# Minibinder design against 1-(5-phosphoribosyl)-5-[(5-phosphoribosylamino)methylideneamino]imidazole-4-carboxamide isomerase

Target sequence: MLIPSIDLMGGKIVQLVQGEKKAFETTDFDAWCERFAGFPMVQLIDLDAAKRQGDNRELIANIVLRLPCQVGGGVRDADVAERLLAIGAKRVIVGSSYIRDGRVDVDFARGLAERCGTDRVIAAIDSREGFVAVRGWQESVPITAGEMIAALTPYVGGFLYTHVDTEGLLVGFPTDIARRLRTLTEKQLIAAGGIRSQEEIDELDGIGVDAVVGMAIYTGKLVVKGNS

Starting binder: MISEEEFRERFLELAEAIPRRSRRLRKSVMEALRRDGLEALRLALFRLYKAMRKARKDPEERRRYSREIIELWLSVDDDDDDR

Structure prediction before any mutation:
Amino acid sequence: MLIPSIDLMGGKIVQLVQGEKKAFETTDFDAWCERFAGFPMVQLIDLDAAKRQGDNRELIANIVLRLPCQVGGGVRDADVAERLLAIGAKRVIVGSSYIRDGRVDVDFARGLAERCGTDRVIAAIDSREGFVAVRGWQESVPITAGEMIAALTPYVGGFLYTHVDTEGLLVGFPTDIARRLRTLTEKQLIAAGGIRSQEEIDELDGIGVDAVVGMAIYTGKLVVKGNS
Amino acid sequence: MISEEEFRERFLELAEAIPRRSRRLRKSVMEALRRDGLEALRLALFRLYKAMRKARKDPEERRRYSREIIELWLSVDDDDDDR
């Protein structure tokens, strides 16, 4: 399944190369929300909240009323997660808060699942060549994506694996990684980073992996319209 | 699960991929190999991963060596389900 992404920074829709350099930005929220209407799910990321550099709460609230969203960025505790669900987010995406002192914080994961419902939570397991990346991908920790999956599967509805090395580069996603991760859990698995074509989305779907796509959509390399 | 001896053999093979011109990185990784116990060797392997990324800039080489490092890492914890 294709999941288009809306990334928010500074009150605008953006696409970043490698999480750092803006390659695209727009304020035409109506056009893009209309284009994504009819998709079963849209990813909505608050990059400012993720970086602790403000937030885009009003934009998020408006977009979740128009689109079925899985929402991430700065979701650091159950209070934030519950608020996002209460305003209409379908699911919440939680990343680095699962990690404490280089280890998976299972107590946090269990508490979040109890407060929000296991099926309402997605664990983001952004990885740089196998080890999980944190702090806006600036730091690796000695935990693999597979170890995150093993520890967190009881407490989440799915996993978002972003392959950091290909994110924003339109060079393709390493499908062999998705095949390996697919065997580690029965929960939803979502791939992101460098996906550029419907052929790649279909390959991932054939192994039971959903695809988050950003840059290819906004640059026109992949044409989408509300008929998913 | 691999033995500590087998882990060390695989670790040495991977460490030989660090370019010889990167002498400080190679020395640091080789010193970590002298520690006993598989948990200490896993931490040394994470150090090798970071050193390899710093020394090797070609994307294909980075992915290849990272995959091999991850496979070794998982072999320490893979005693219940060997896939």

All structures and binding outcomes here are computational predictions, not experimental measurements.

## Helices 3 and 4 around target F131

Trial 1 changed the binder by R42N/Y49E and was predicted to weaken binding greatly relative to the starting design, the first baseline. Both positions lie on helix 3. R42 had formed a salt bridge with target E147, while Y49 had rested against target F131 and hydrogen-bonded to the backbone of target R128. The variant could not be placed reliably on the target, so its contacts were unknown. Losing the positive charge or putting an acid beside a hydrophobic ring could each have been costly.

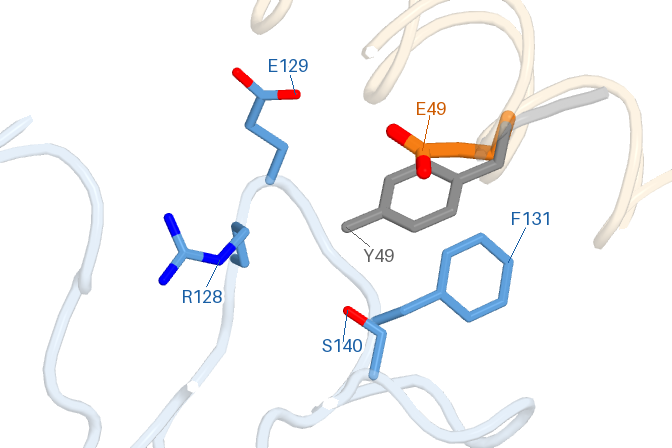
Y49E overlaid on the baseline pose, with the old side chain in gray, the new one in orange, and target R128, E129, F131 and S140 in blue. These views use one predicted model apiece and draw its polar contacts as dashes; the text follows the consensus of the predictions, so the two can differ.

In trial 2, F46I/I70P was predicted to weaken binding sharply. Binder F46, on helix 3, had lain across target F131, S140, V141 and P142, and binder I70, on helix 4, had covered target G130 and F131. No dependable complex emerged. Isoleucine lacks the broad face of phenylalanine, and proline tends to disrupt a helix, so either change could have been responsible.

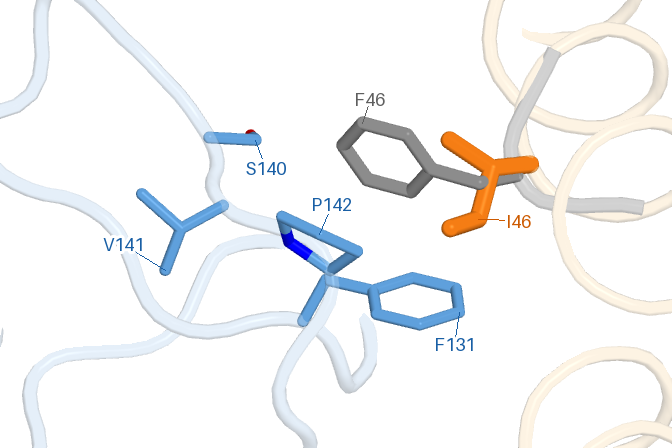
F46I superimposed on the baseline pose, beside target F131, S140, V141 and P142.

Trial 3 combined Y49E/S66A, and the prediction was again much weaker binding. Along with the contacts of Y49, this put at stake the fit of binder S66, on helix 4, against target E129. The binding mode was left uncertain. Y49E was shared with trial 1, which cast suspicion on replacing that ring with an acid, although neither trial tested it alone.

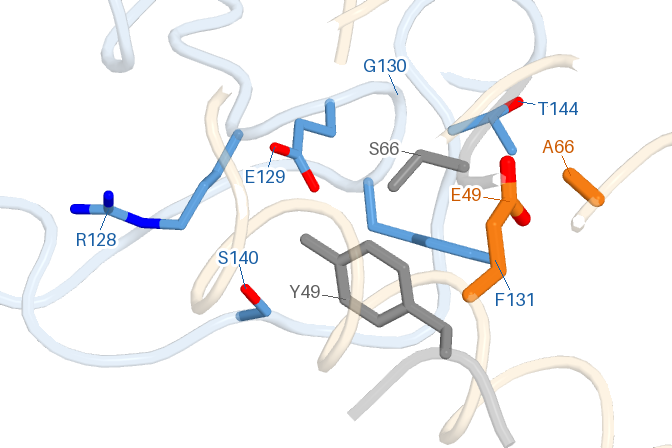
Y49E/S66A overlaid on the baseline pose, near target R128, E129, G130 and F131.

F46V/W73R, in trial 4, was predicted to weaken binding severely. Binder W73, on helix 4, had contacted target F131, P142, T144 and E147 and donated a hydrogen bond to E147. Arginine could in principle pair with that glutamate, but it is a poor substitute for an indole ring on a nonpolar surface. Valine also offered much less bulk than F46. With both rings gone, the variant found no convincing position on the target.

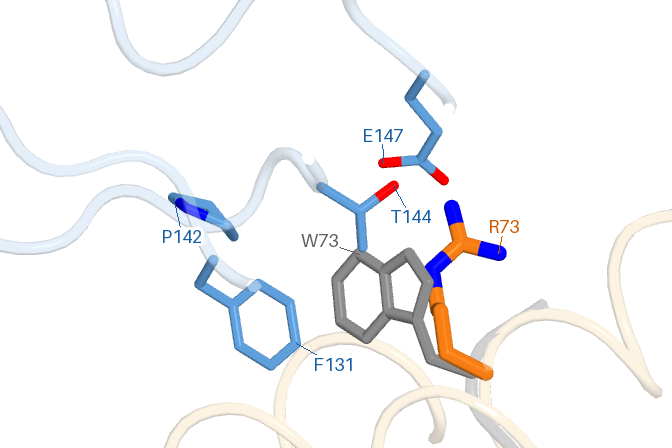
W73R superimposed on the baseline pose, with target F131, P142, T144 and E147.

Trial 5 introduced F46M/L74S and was predicted to weaken binding by a wide margin. Binder L74, on helix 4, had only grazed target T144, whereas F46 had been central. The new complex was too uncertain to interpret. Flexible methionine may have failed to replace a flat, rigid ring, though serine at 74 could also have destabilized the helix.

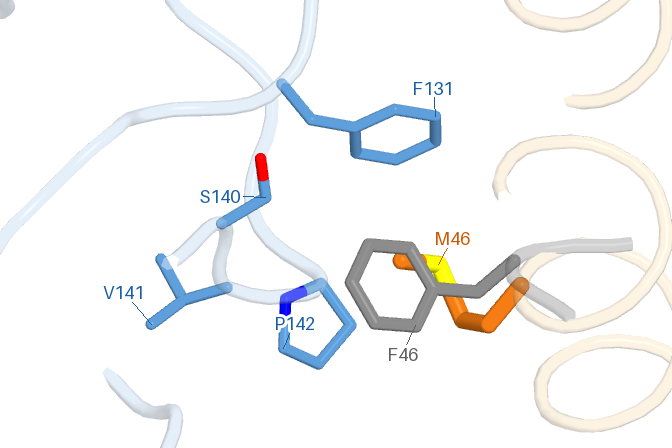
F46M overlaid on the baseline pose, next to target F131, S140, V141 and P142.

For trial 6, S66R/W73R, binding was predicted to weaken drastically. Each arginine replaced a residue that had touched a target glutamate, E129 for S66 and E147 for W73, yet no trustworthy binding mode resulted. Together with trial 4, this suggested that opposite charge could not make up for the tryptophan's ring. The starting design remained the baseline.

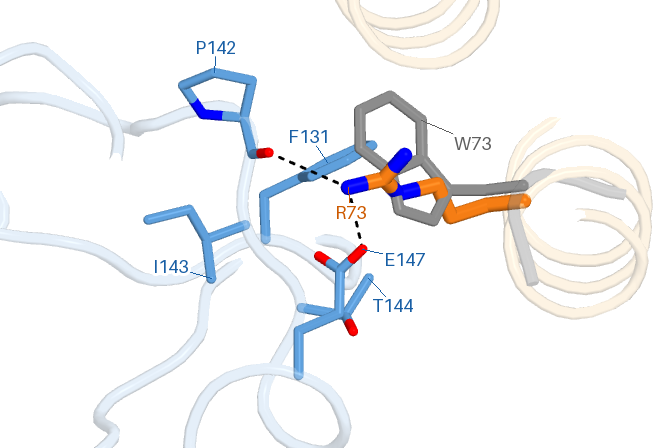
W73R with target F131, P142, I143, T144 and E147.

## Helix 3 at target G102, R103 and E147

Trial 7 made the changes E39R/R42K, which were predicted to strengthen binding. Binder E39, on helix 3, had made no consistent contact. R39 hydrogen-bonded to the backbone of target G102 and lay against target R103 despite their like charges, and K42 preserved the salt bridge to target E147.

Elsewhere, binder L43 came against target P142 and binder R62 paired with target E129. Binder R53 lost a salt bridge to target D165, and binder D77 no longer sat near the like charge of target E147. The new backbone hydrogen bond was a plausible source of the gain, but the two changes were not separated. Both were carried into the new baseline.

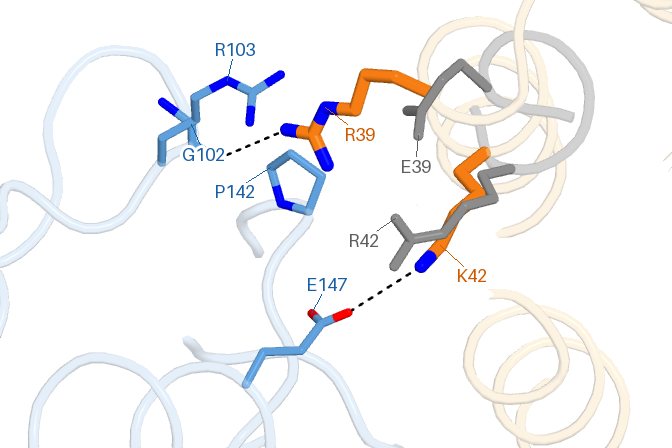
E39R/R42K with target G102, R103, P142 and E147.

## The target loop from R128 to F131 and its neighbours

In trial 8, S66L was predicted to weaken binding. In this baseline, binder S66 both touched target E129 and hydrogen-bonded to it. Leucine maintained the contact but had no hydroxyl to offer. A small polar side chain therefore seemed a better partner for the carboxylate than a larger nonpolar one, and serine stayed.

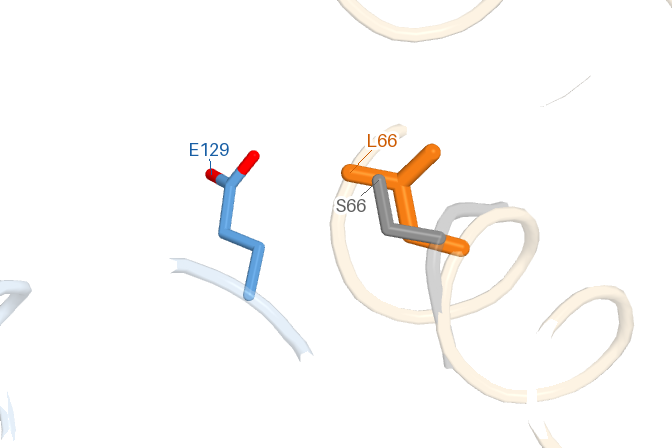
S66L beside target E129.

Y49W, the only change in trial 9, was predicted to strengthen binding. The binder's tyrosine had hydrogen-bonded to the backbone of target R128 and contacted target F131. Tryptophan gave up that bond but spread over target E129, F131 and S140, and binder I69 on helix 4 also came into contact with F131. Broader aromatic coverage apparently outweighed the hydrogen bond, a reading consistent with the poor results of both Y49E variants. W49 joined the baseline.

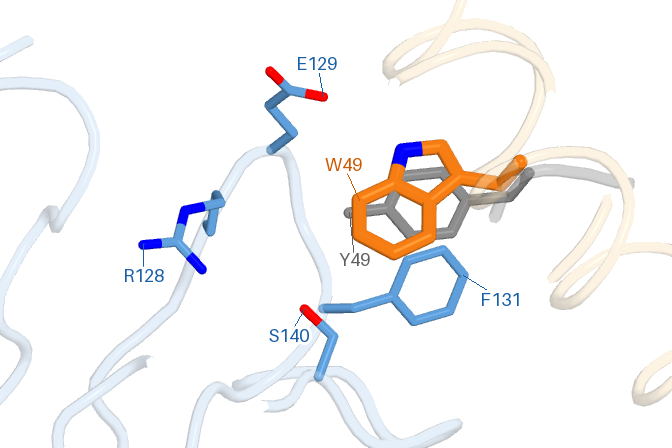
Y49W with target R128, E129, F131 and S140.

Trial 10 tested I70D, and binding was predicted to weaken greatly. Binder I70 had covered target G130 and F131, but aspartate lost those contacts and merely brushed target T144. Glycine and phenylalanine offer a charged group little compensation for leaving water. The position probably needed a hydrophobic side chain compatible with a helix, which would also fit the earlier result with proline.

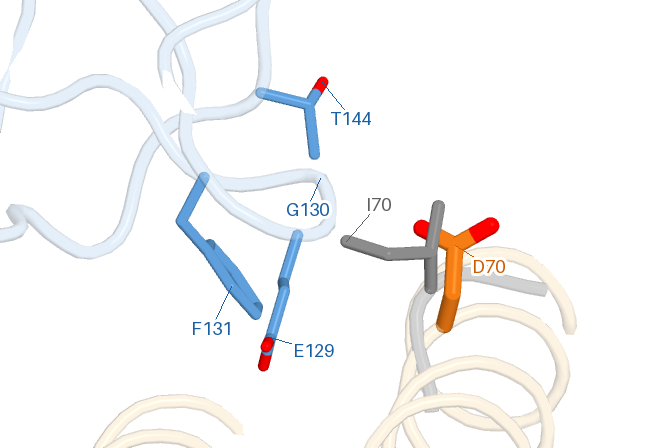
I70D near target E129, G130, F131 and T144.

With F46M/R53H in trial 11, the prediction was far weaker binding. Binder R53, on helix 3, had lain against target R128 and E129, forming a salt bridge with the glutamate while close to the arginine's like charge. The variant had no reliable placement. F46M had now fared poorly with two different partners, which pointed toward the missing ring without clearing histidine.

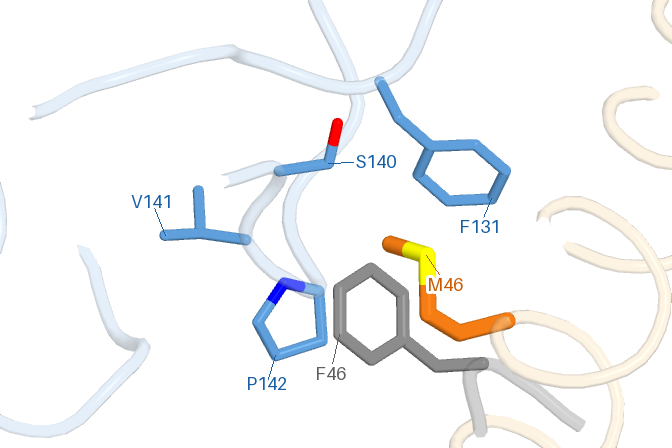
F46M with target F131, S140, V141 and P142.

Trial 12, R53Q/I69V, was predicted to strengthen binding. Binder Q53 only skimmed target E129, giving up both the salt bridge and the close approach to target R128. Binder V69 still contacted target F131 as isoleucine had, while binder W73 lost its packing against target E147 but retained the hydrogen bond. The contacts did not clearly explain the gain. Less repulsion from R128 or a better fit of the smaller valine may have helped. Both changes entered the baseline, and the result suggested that losing the R53 salt bridge had not by itself caused the drop in trial 11.

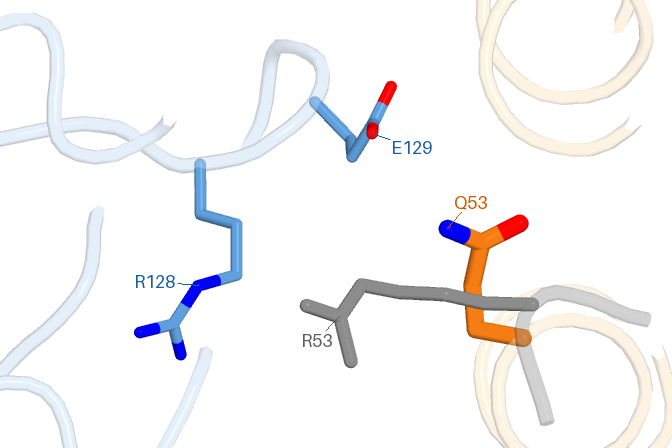
R53Q beside target R128 and E129.

## Target P142 and the flanking contacts

In trial 13, F46L/R63N was predicted to weaken binding markedly. Binder R63, on helix 4, had made only glancing contact with target E129, while F46 still spanned target F131 and S140 through P142. The variant's position on the target could not be established. Isoleucine, valine, methionine and leucine at 46 had now all accompanied large predicted losses. Each came with a second change, but the pattern suggested that hydrophobicity alone could not replace the aromatic ring.

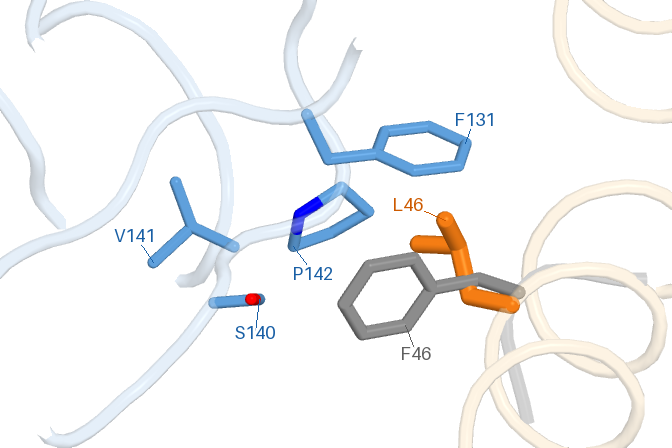
F46L overlaid on the baseline pose, with target F131, S140, V141 and P142.

W73Y alone, in trial 14, was predicted to weaken binding greatly. The binder's tryptophan had contacted target F131 and P142 and hydrogen-bonded to target E147. Tyrosine still reached F131 and touched target T144, but it no longer lay against P142 and hydrogen-bonded to that residue's backbone instead of to E147. Binder R39 also lost its packing against target R103. The site seemed to depend on the particular shape of the indole and the placement of its NH, which neither tyrosine nor arginine could reproduce.

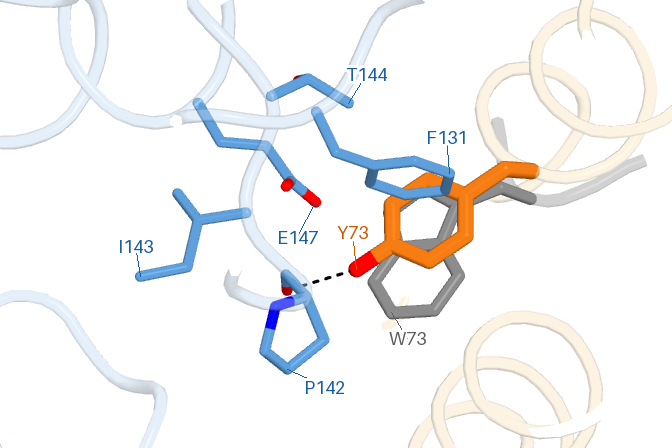
W73Y with target F131, P142, I143, T144 and E147.

Trial 15 paired R39E/R62Y and was predicted to weaken binding substantially. Binder E39 formed a salt bridge with target R103, but the arginine's packing there and its hydrogen bond to the G102 backbone were lost. On helix 4, binder Y62 settled against target E129, which R62 had by then touched only lightly. Those new contacts looked favorable in isolation, so the result suggested that the reach and backbone bond of R39 mattered more than charge matching. That agreed with trial 7, although tyrosine may have shared the blame.

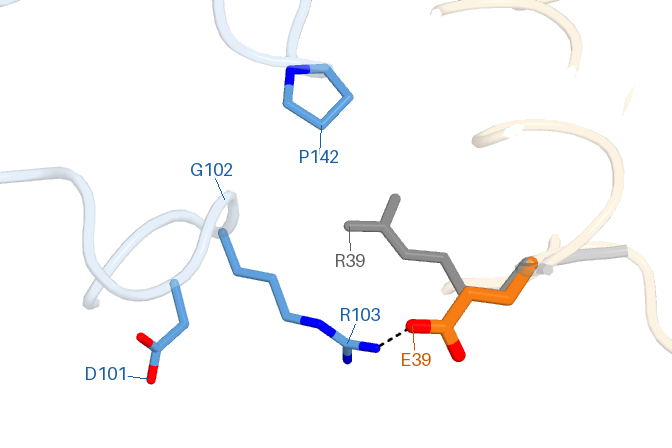
R39E near target D101, G102, R103 and P142.

## The resulting design

The best design was the baseline from trial 12, carrying E39R/R42K/Y49W/R53Q/I69V. It was predicted to bind far more strongly than the starting design, with a confidently modelled interface that also included a salt bridge from binder loop residue D80 to target R103.

Final binder: MISEEEFRERFLELAEAIPRRSRRLRKSVMEALRRDGLRALKLALFRLWKAMQKARKDPEERRRYSREVIELWLSVDDDDDDR

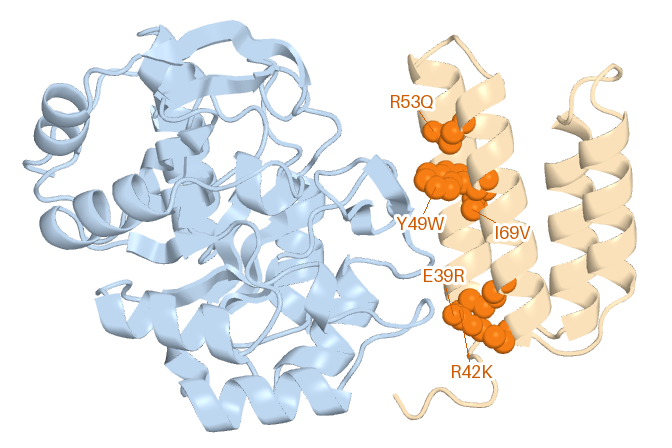
The whole final complex, with the target in pale blue, the binder in pale orange, and side chains that differ from the start as orange spheres.

## What this target wants from a binder

The predictions favored a hydrophobic, largely aromatic cover over target F131 and the S140–P142 stretch. On the binder, that meant phenylalanine at 46, tryptophan at 49 and 73, and aliphatic support from L43, V69 and I70. W73 also supplied a hydrogen bond to target E147, and even tyrosine was a poor replacement.

Around that core, the favored design used arginine at 39 to reach the target's G102 backbone, a positive residue at 42 for target E147, and a small hydrogen-bond donor at 66 for target E129. Neutral glutamine suited position 53, near target R128, although it was tested only alongside V69.

The predictions argued against acids at 49 or 70, proline at 70, non-aromatic residues at 46 and leucine at 66, with the evidence clearest for I70D and S66L, which were tested alone. They also cautioned against choosing residues by charge alone: variants that traded a ring or a backbone hydrogen bond for a complementary charge were predicted to bind much more weakly.